Biochemist: What surface of the target does this minibinder cover?

Structural biologist: A helical stretch with exposed hydrophobic side chains, plus two neighbouring loops, on the small subunit of 3-isopropylmalate dehydratase from Bacillota. All structures and binding effects here are computed, not measured.

Biochemist: The target sequence is: MEKFIRIKSIAAPLMLPNLDTDIIAPMKRILLNGDEIEKYGFEPLRFVNGDGDAGAPNPEFVLNQEPFRRAKILLCGENFGCGSSRENAPQAIAGMGIRCVIGTTFGGIFFKNCVNQGILPIKVSPADVRELVELSVQGRETEVDLEARRITLATGRSIPFDISDSQRYLLMEGLDNVGLTLKKAAVIRNFEETDRRNRPWVYTTMEQHNV

The 67-residue starting binder is: SEEDEAVIRGFIERAQVINAILRELRRRGLRSPEDRAAYRETKRIQLQLLADWEAWHAAMMAREAAQ

Backbone model:
Amino acid sequence: MEKFIRIKSIAAPLMLPNLDTDIIAPMKRILLNGDEIEKYGFEPLRFVNGDGDAGAPNPEFVLNQEPFRRAKILLCGENFGCGSSRENAPQAIAGMGIRCVIGTTFGGIFFKNCVNQGILPIKVSPADVRELVELSVQGRETEVDLEARRITLATGRSIPFDISDSQRYLLMEGLDNVGLTLKKAAVIRNFEETDRRNRPWVYTTMEQHNV
Amino acid sequence: SEEDEAVIRGFIERAQVINAILRELRRRGLRSPEDRAAYRETKRIQLQLLADWEAWHAAMMAREAAQ
């Protein structure tokens, strides 16, 4: 993954409350297009009629608008990434070029999963989010310094943020979460064991290729 | 609800396994008739999983609207 040290970018305000993981990473797309989930990130909002295959961008969606189309920073409404846990949501956001999400509250598992996808999640006060939004709609850039653990606004004002030393190290070094990788391997093995019992003909074909 | 969340996680986990099987078959090049048949069957299972999701989700949404 790309290392995170400092970024300076326009921040895109996406201030809808309770924007859940089904909006961020639609289940249909996880099922059918999981390897390219970023193409469908925010699909119900991002595309006309909520259809990412038709390819028509929704002009009302903030990441389809200048100057926010190039944003590496997303300003979030409350409870962003709520709903069911799905790592595909931060994966989709990362694939769209977002490196940092800033808001007041997040879905707990979404917040944890952001770091695994190289996204820095930051909680700030409601007043701080409002100031960031005001500056962003003026076209002003925001700086996020992970090394210093600070956000610097276009006014020069500085906002400290919390992150554990281990999560900071992972993001700064661009490292994968070894635990997540091991978890995925265990899921695959468990499915294959169960699926062999339910559909033995699938594995008979595969085993013939290995004999 | 917590029960609904568990069902949703189940769909995601099944999707992950199906996608891993499809990736492995593509990595092998789909050169044998057996691999191509396994790919088609796994795609059929994927489409069935989508249909199952759509039915469950529609039922869940109808239940919530009736509250």

How do they meet?

Structural biologist: The binder's first helix lays E5 and I8 against target S84, I12 against M27 and R86, and A15 against L31. Its N19 hydrogen-bonds to the target's I30 backbone, while R23 and R26 form salt bridges with target D35. From the second helix, Q46, L49, L50 and W53 surround target L31, with Q46 bonding to its backbone.

Biochemist: What does L50Y do in the binder's second helix?

Structural biologist: It is expected to enhance affinity. Tyrosine meets the same target residues as leucine, K28, L31 and L32, perhaps covering them more fully with its ring. The binder also repositions: I12 and A15 reach target I30 and N19 reaches G34, while the S84 contacts and R23's salt bridge go. This variant becomes the working design.

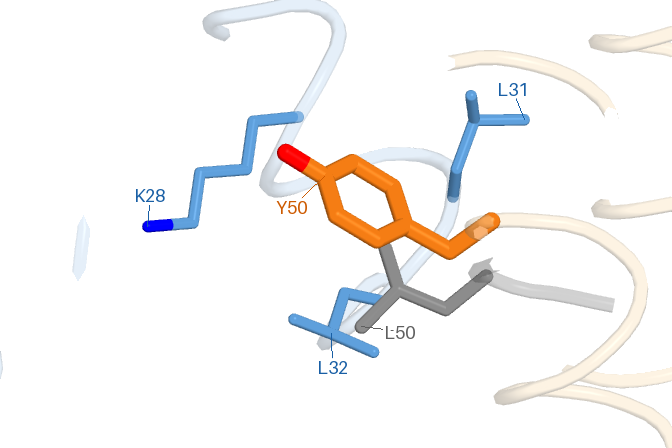
L50Y beside target K28, L31 and L32, with the old side chain gray, the new one orange and target residues blue. In every panel, a dashed line is a polar contact in that particular model; the discussion ignores those that don't recur across predictions.

Biochemist: And L22W, in the first helix?

Structural biologist: That variant is a poorer predicted binder. Leucine rests against target D35, whereas tryptophan only grazes it. Backbone hydrogen bonds also disappear, from binder N19 to target I30 and from R23 to G34 and D35, suggesting that the indole unsettles this edge of the interface. L22 stays.

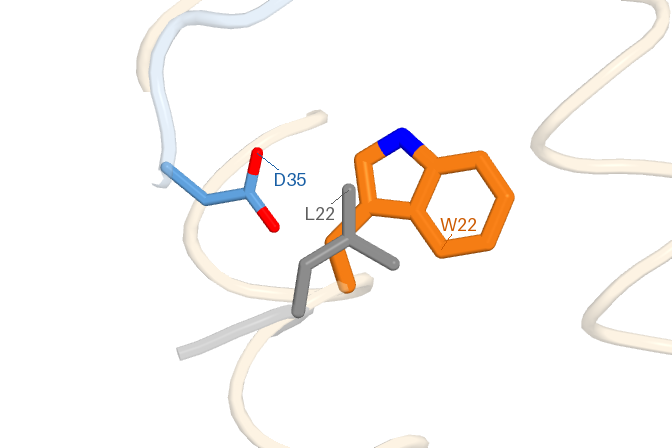
L22W with target D35.

Biochemist: What about V17I, on the same helix?

Structural biologist: It is predicted to be neutral. Valine has no consistent partner, and the longer isoleucine reaches target V187, outside the main patch. Meanwhile binder I12 loses target I30. With no net gain, valine remains.

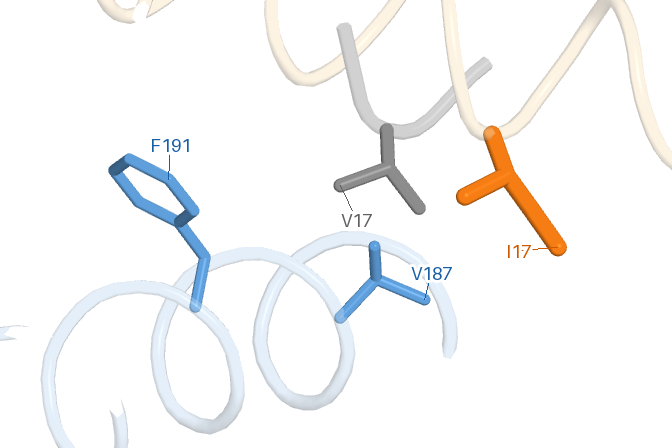
V17I near target V187 and F191.

Biochemist: How does W53Y fare, in the second helix?

Structural biologist: Predicted affinity is essentially unchanged. Both rings lie against target M27 and L31, so the smaller aromatic apparently covers enough of that hydrophobic surface. The working design keeps tryptophan.

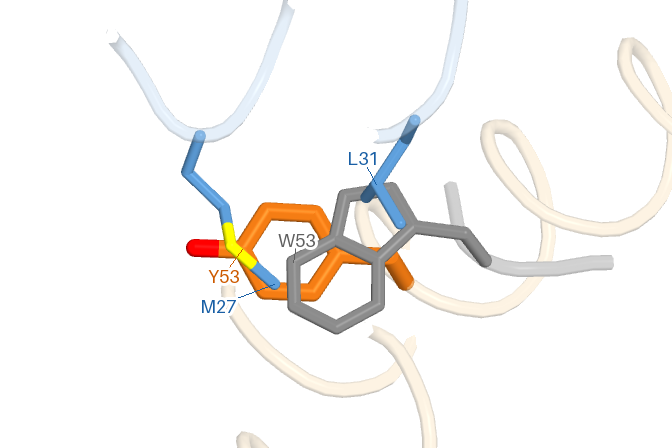
W53Y against target M27 and L31.

Biochemist: Back in the first helix, what comes of I21L?

Structural biologist: This replacement is predicted to be neutral. Neither isomer holds a lasting contact with the target, and although binder I12 slips off target I30, that carries no evident cost. It isn't adopted.

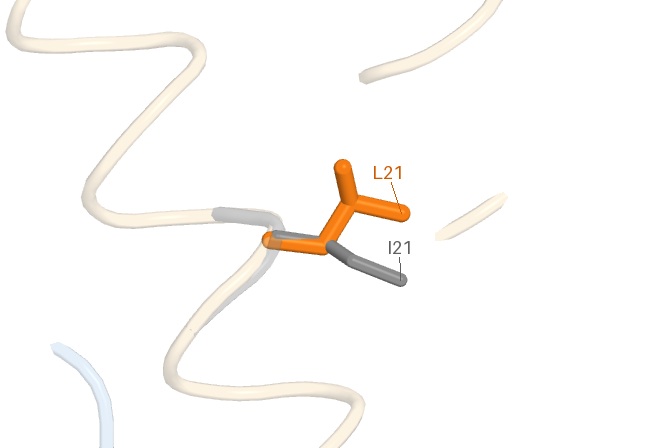
I21L, with the old binder laid onto the new pose and no target residue close enough to draw.

Biochemist: And Q46M, in the second helix?

Structural biologist: It is expected to reduce affinity sharply. In the working design, glutamine touches target L32 and hydrogen-bonds to its backbone. Methionine touches both L31 and L32 but has no amide to make that bond. The I12 contact with target I30 goes too, but neutral variants also lose it, so the missing hydrogen bond is the likelier cause. Q46 is retained.

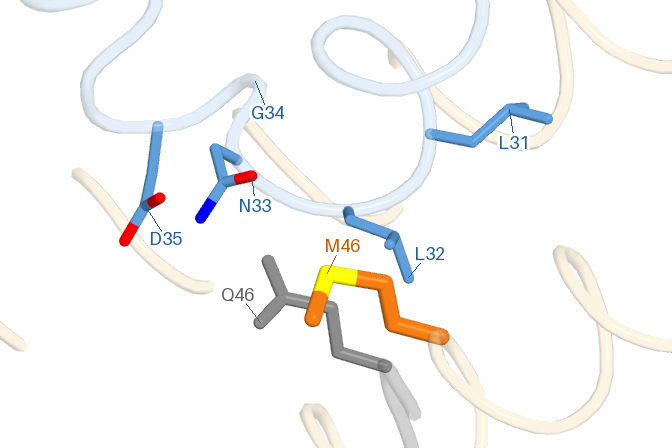
Q46M beside target L31, L32, N33, G34 and D35.

Biochemist: What happens with R9Q and L22Y in the first helix, together with L49N in the second?

Structural biologist: The combination is a better predicted binder. Q9 hydrogen-bonds to the target's S85 backbone, where arginine had no regular partner. Y22 gives up leucine's contact with D35, and N49 merely brushes L31, which leucine leaned on.

The binder settles differently, too. E5 touches and hydrogen-bonds to target S84, and R23 recovers its salt bridge with D35, while A15 loses I30 and N19 loses both G34 and its bond to I30. No single replacement can take the credit, and all three enter the working design.

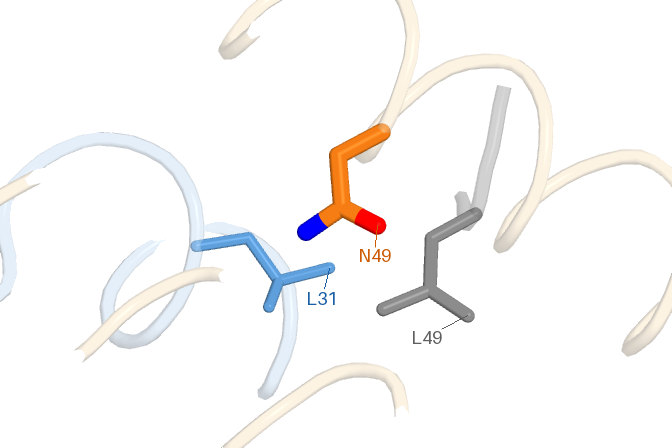
L49N, one of the three replacements, beside target L31.

Biochemist: What does I21R do on that background?

Structural biologist: It is predicted to be beneficial. In the current arrangement isoleucine touches target M206, whereas arginine has no persistent partner, so the contacts don't explain the gain. Possibly a charged side chain suits this peripheral position better than a hydrophobic one. R21 is carried forward.

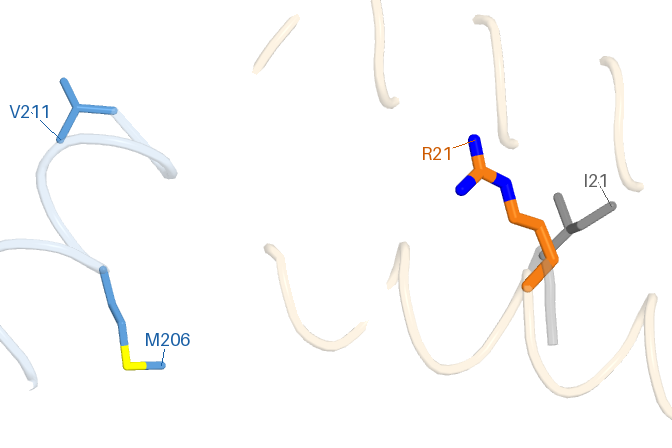
I21R near target M206 and V211.

Biochemist: How does W53Y behave in this newer design?

Structural biologist: Again, little change in affinity is expected. Tyrosine preserves tryptophan's contacts with target M27 and L31, and binder F11 now also touches L31. Either ring seems to serve in both backgrounds, and W53 stays.

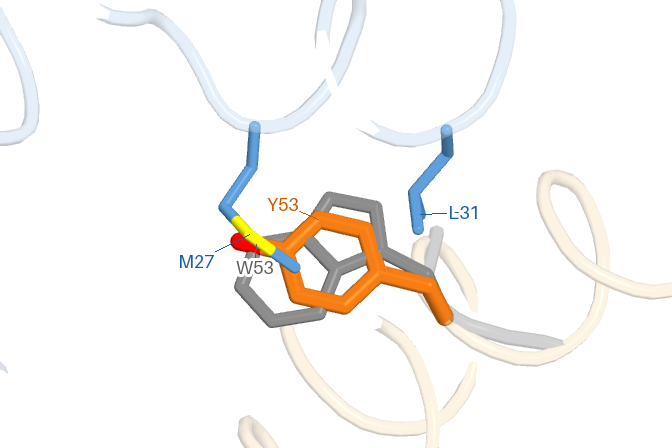
W53Y in the newer design, with target M27 and L31.

Biochemist: What about A55R, further along the second helix?

Structural biologist: The prediction is neutral. Neither alanine nor arginine engages the target consistently, so the added charge presumably just meets solvent. Alanine is kept.

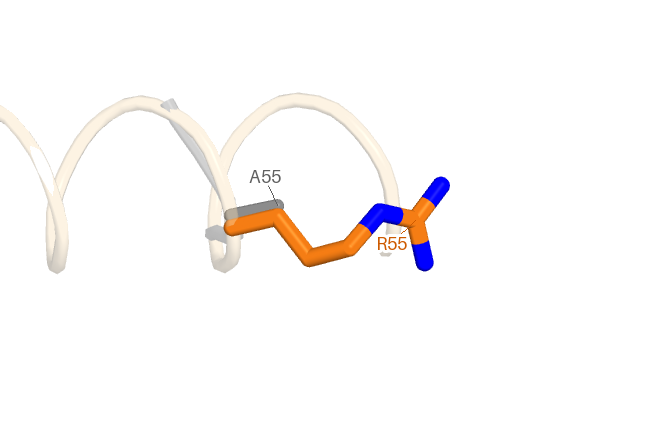
A55R, with no target residue near enough to be shown.

Biochemist: And N19Q, in the first helix?

Structural biologist: That variant is neither a better nor a poorer predicted binder. Asparagine now sits against target D35, and glutamine, one methylene longer, reaches G34 as well. The extra reach seems to add little, so N19 remains.

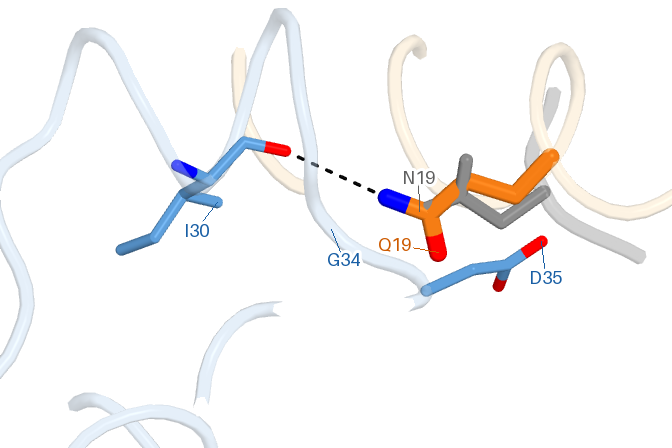
N19Q beside target I30, G34 and D35.

Biochemist: Returning to binder position 50, what does Y50D do?

Structural biologist: It is predicted to be strongly deleterious. Tyrosine covers target K28, L31 and L32, but with aspartate the binder cannot be placed reliably, so there are no new contacts to interpret. Leucine and tyrosine both offer nonpolar surface. A short, charged side chain is probably costly to bury against two leucines, even with a lysine nearby. Y50 stays.

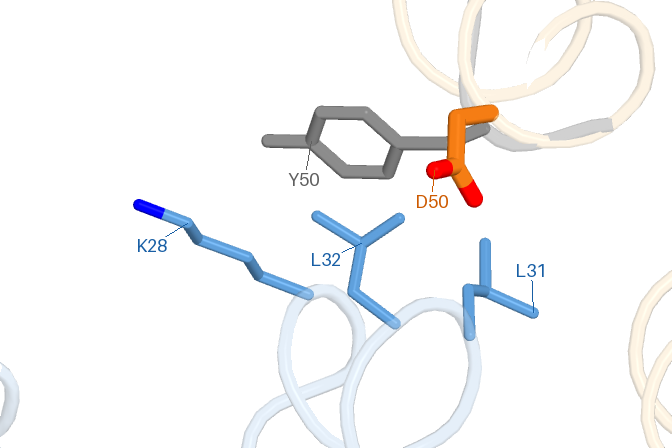
Y50D, with the variant laid onto the earlier design's pose, beside target K28, L31 and L32.

Biochemist: How about I8E, near the start of the first helix?

Structural biologist: No real change in affinity is predicted. Isoleucine only skims target M27, S84 and R86. Glutamate rests on M27, hydrogen-bonds to S84 and forms a salt bridge with R86. However, binder E5 loses its hold on S84 and Q9 its bond to S85, so the new interactions may simply substitute for the old. It isn't taken up.

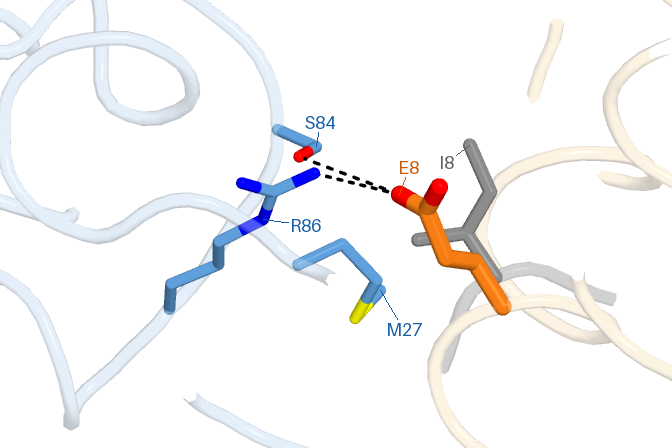
I8E with target M27, S84 and R86.

Biochemist: One turn along, what does I12V do?

Structural biologist: It is expected to leave affinity about the same. Valine keeps isoleucine's contacts with target M27, I30 and R86, so a slightly smaller branched side chain seems to fit. Binder E5 trades S84 for a salt bridge with R86, and Q9 loses its bond to S85. Isoleucine remains.

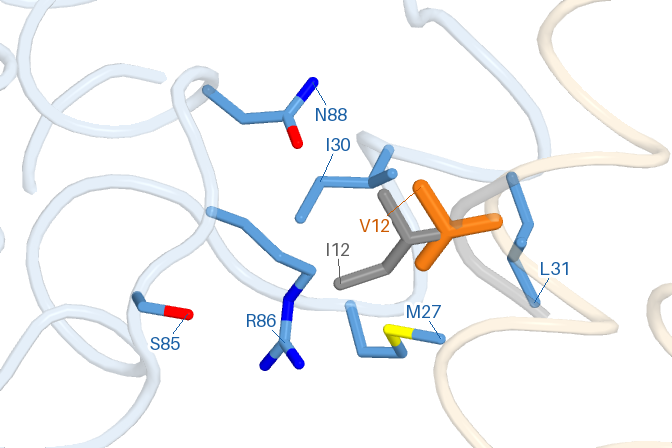
I12V among target M27, I30, L31, S85, R86 and N88.

Biochemist: And I12Y?

Structural biologist: This one is expected to reduce affinity. Tyrosine touches target I30 and R86 but loses M27. Binder E5 gains a salt bridge with R86 and no longer rests against S84, while Q9 moves its hydrogen bond from S85 to R86. Valine causes a similar rearrangement at no predicted cost, which points to the lost M27 contact or the ring's bulk as the problem. I12 is kept.

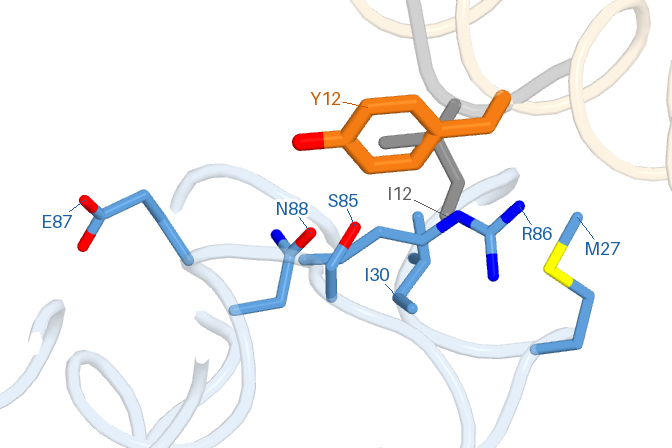
I12Y among target M27, I30, S85, R86, E87 and N88.

Biochemist: Which design is best overall?

Structural biologist: The one carrying R9Q, I21R, L22Y, L49N and L50Y. It is a far better predicted binder than the starting design, and its interface is modelled with confidence.

Its sequence is: SEEDEAVIQGFIERAQVINARYRELRRRGLRSPEDRAAYRETKRIQLQNYADWEAWHAAMMAREAAQ

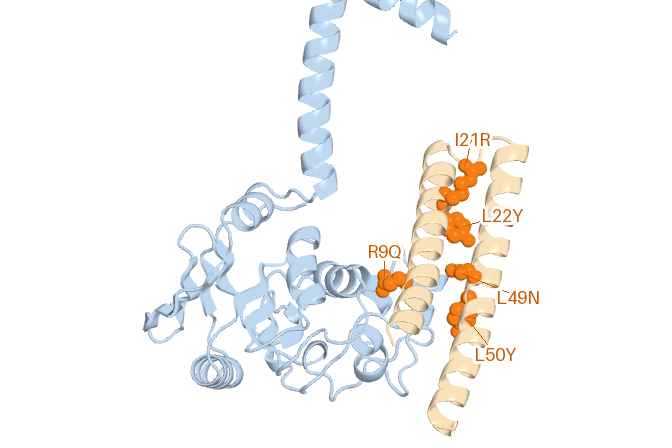
The whole final complex, with the target pale blue, the binder pale orange and side chains that differ from the start as orange spheres.

Biochemist: So what does this target want from a binder?

Structural biologist: The predictions favor nonpolar cover over the target's M27, I30, L31 and L32. That means tyrosine in preference to leucine at binder position 50, tryptophan or tyrosine at 53, and isoleucine or valine at 12, with A15 sitting against L31. They also favor glutamine at 46, whose amide bonds to the target backbone at L31 and L32.

Polar contacts flank that centre. Binder R23 and R26 pair with target D35, though neither is tested by replacement, and either amide serves at 19. E5 and Q9 hydrogen-bond to the target's S84 and S85 loop, where other arrangements do about as well. Away from the centre, arginine is favored at 21, for reasons the contacts leave open.

The predictions argue most strongly against aspartate at 50 and against giving up the amide at 46 for methionine. They also disfavor tyrosine at 12 and tryptophan at 22, although tyrosine at 22 is accommodated in combination with other replacements.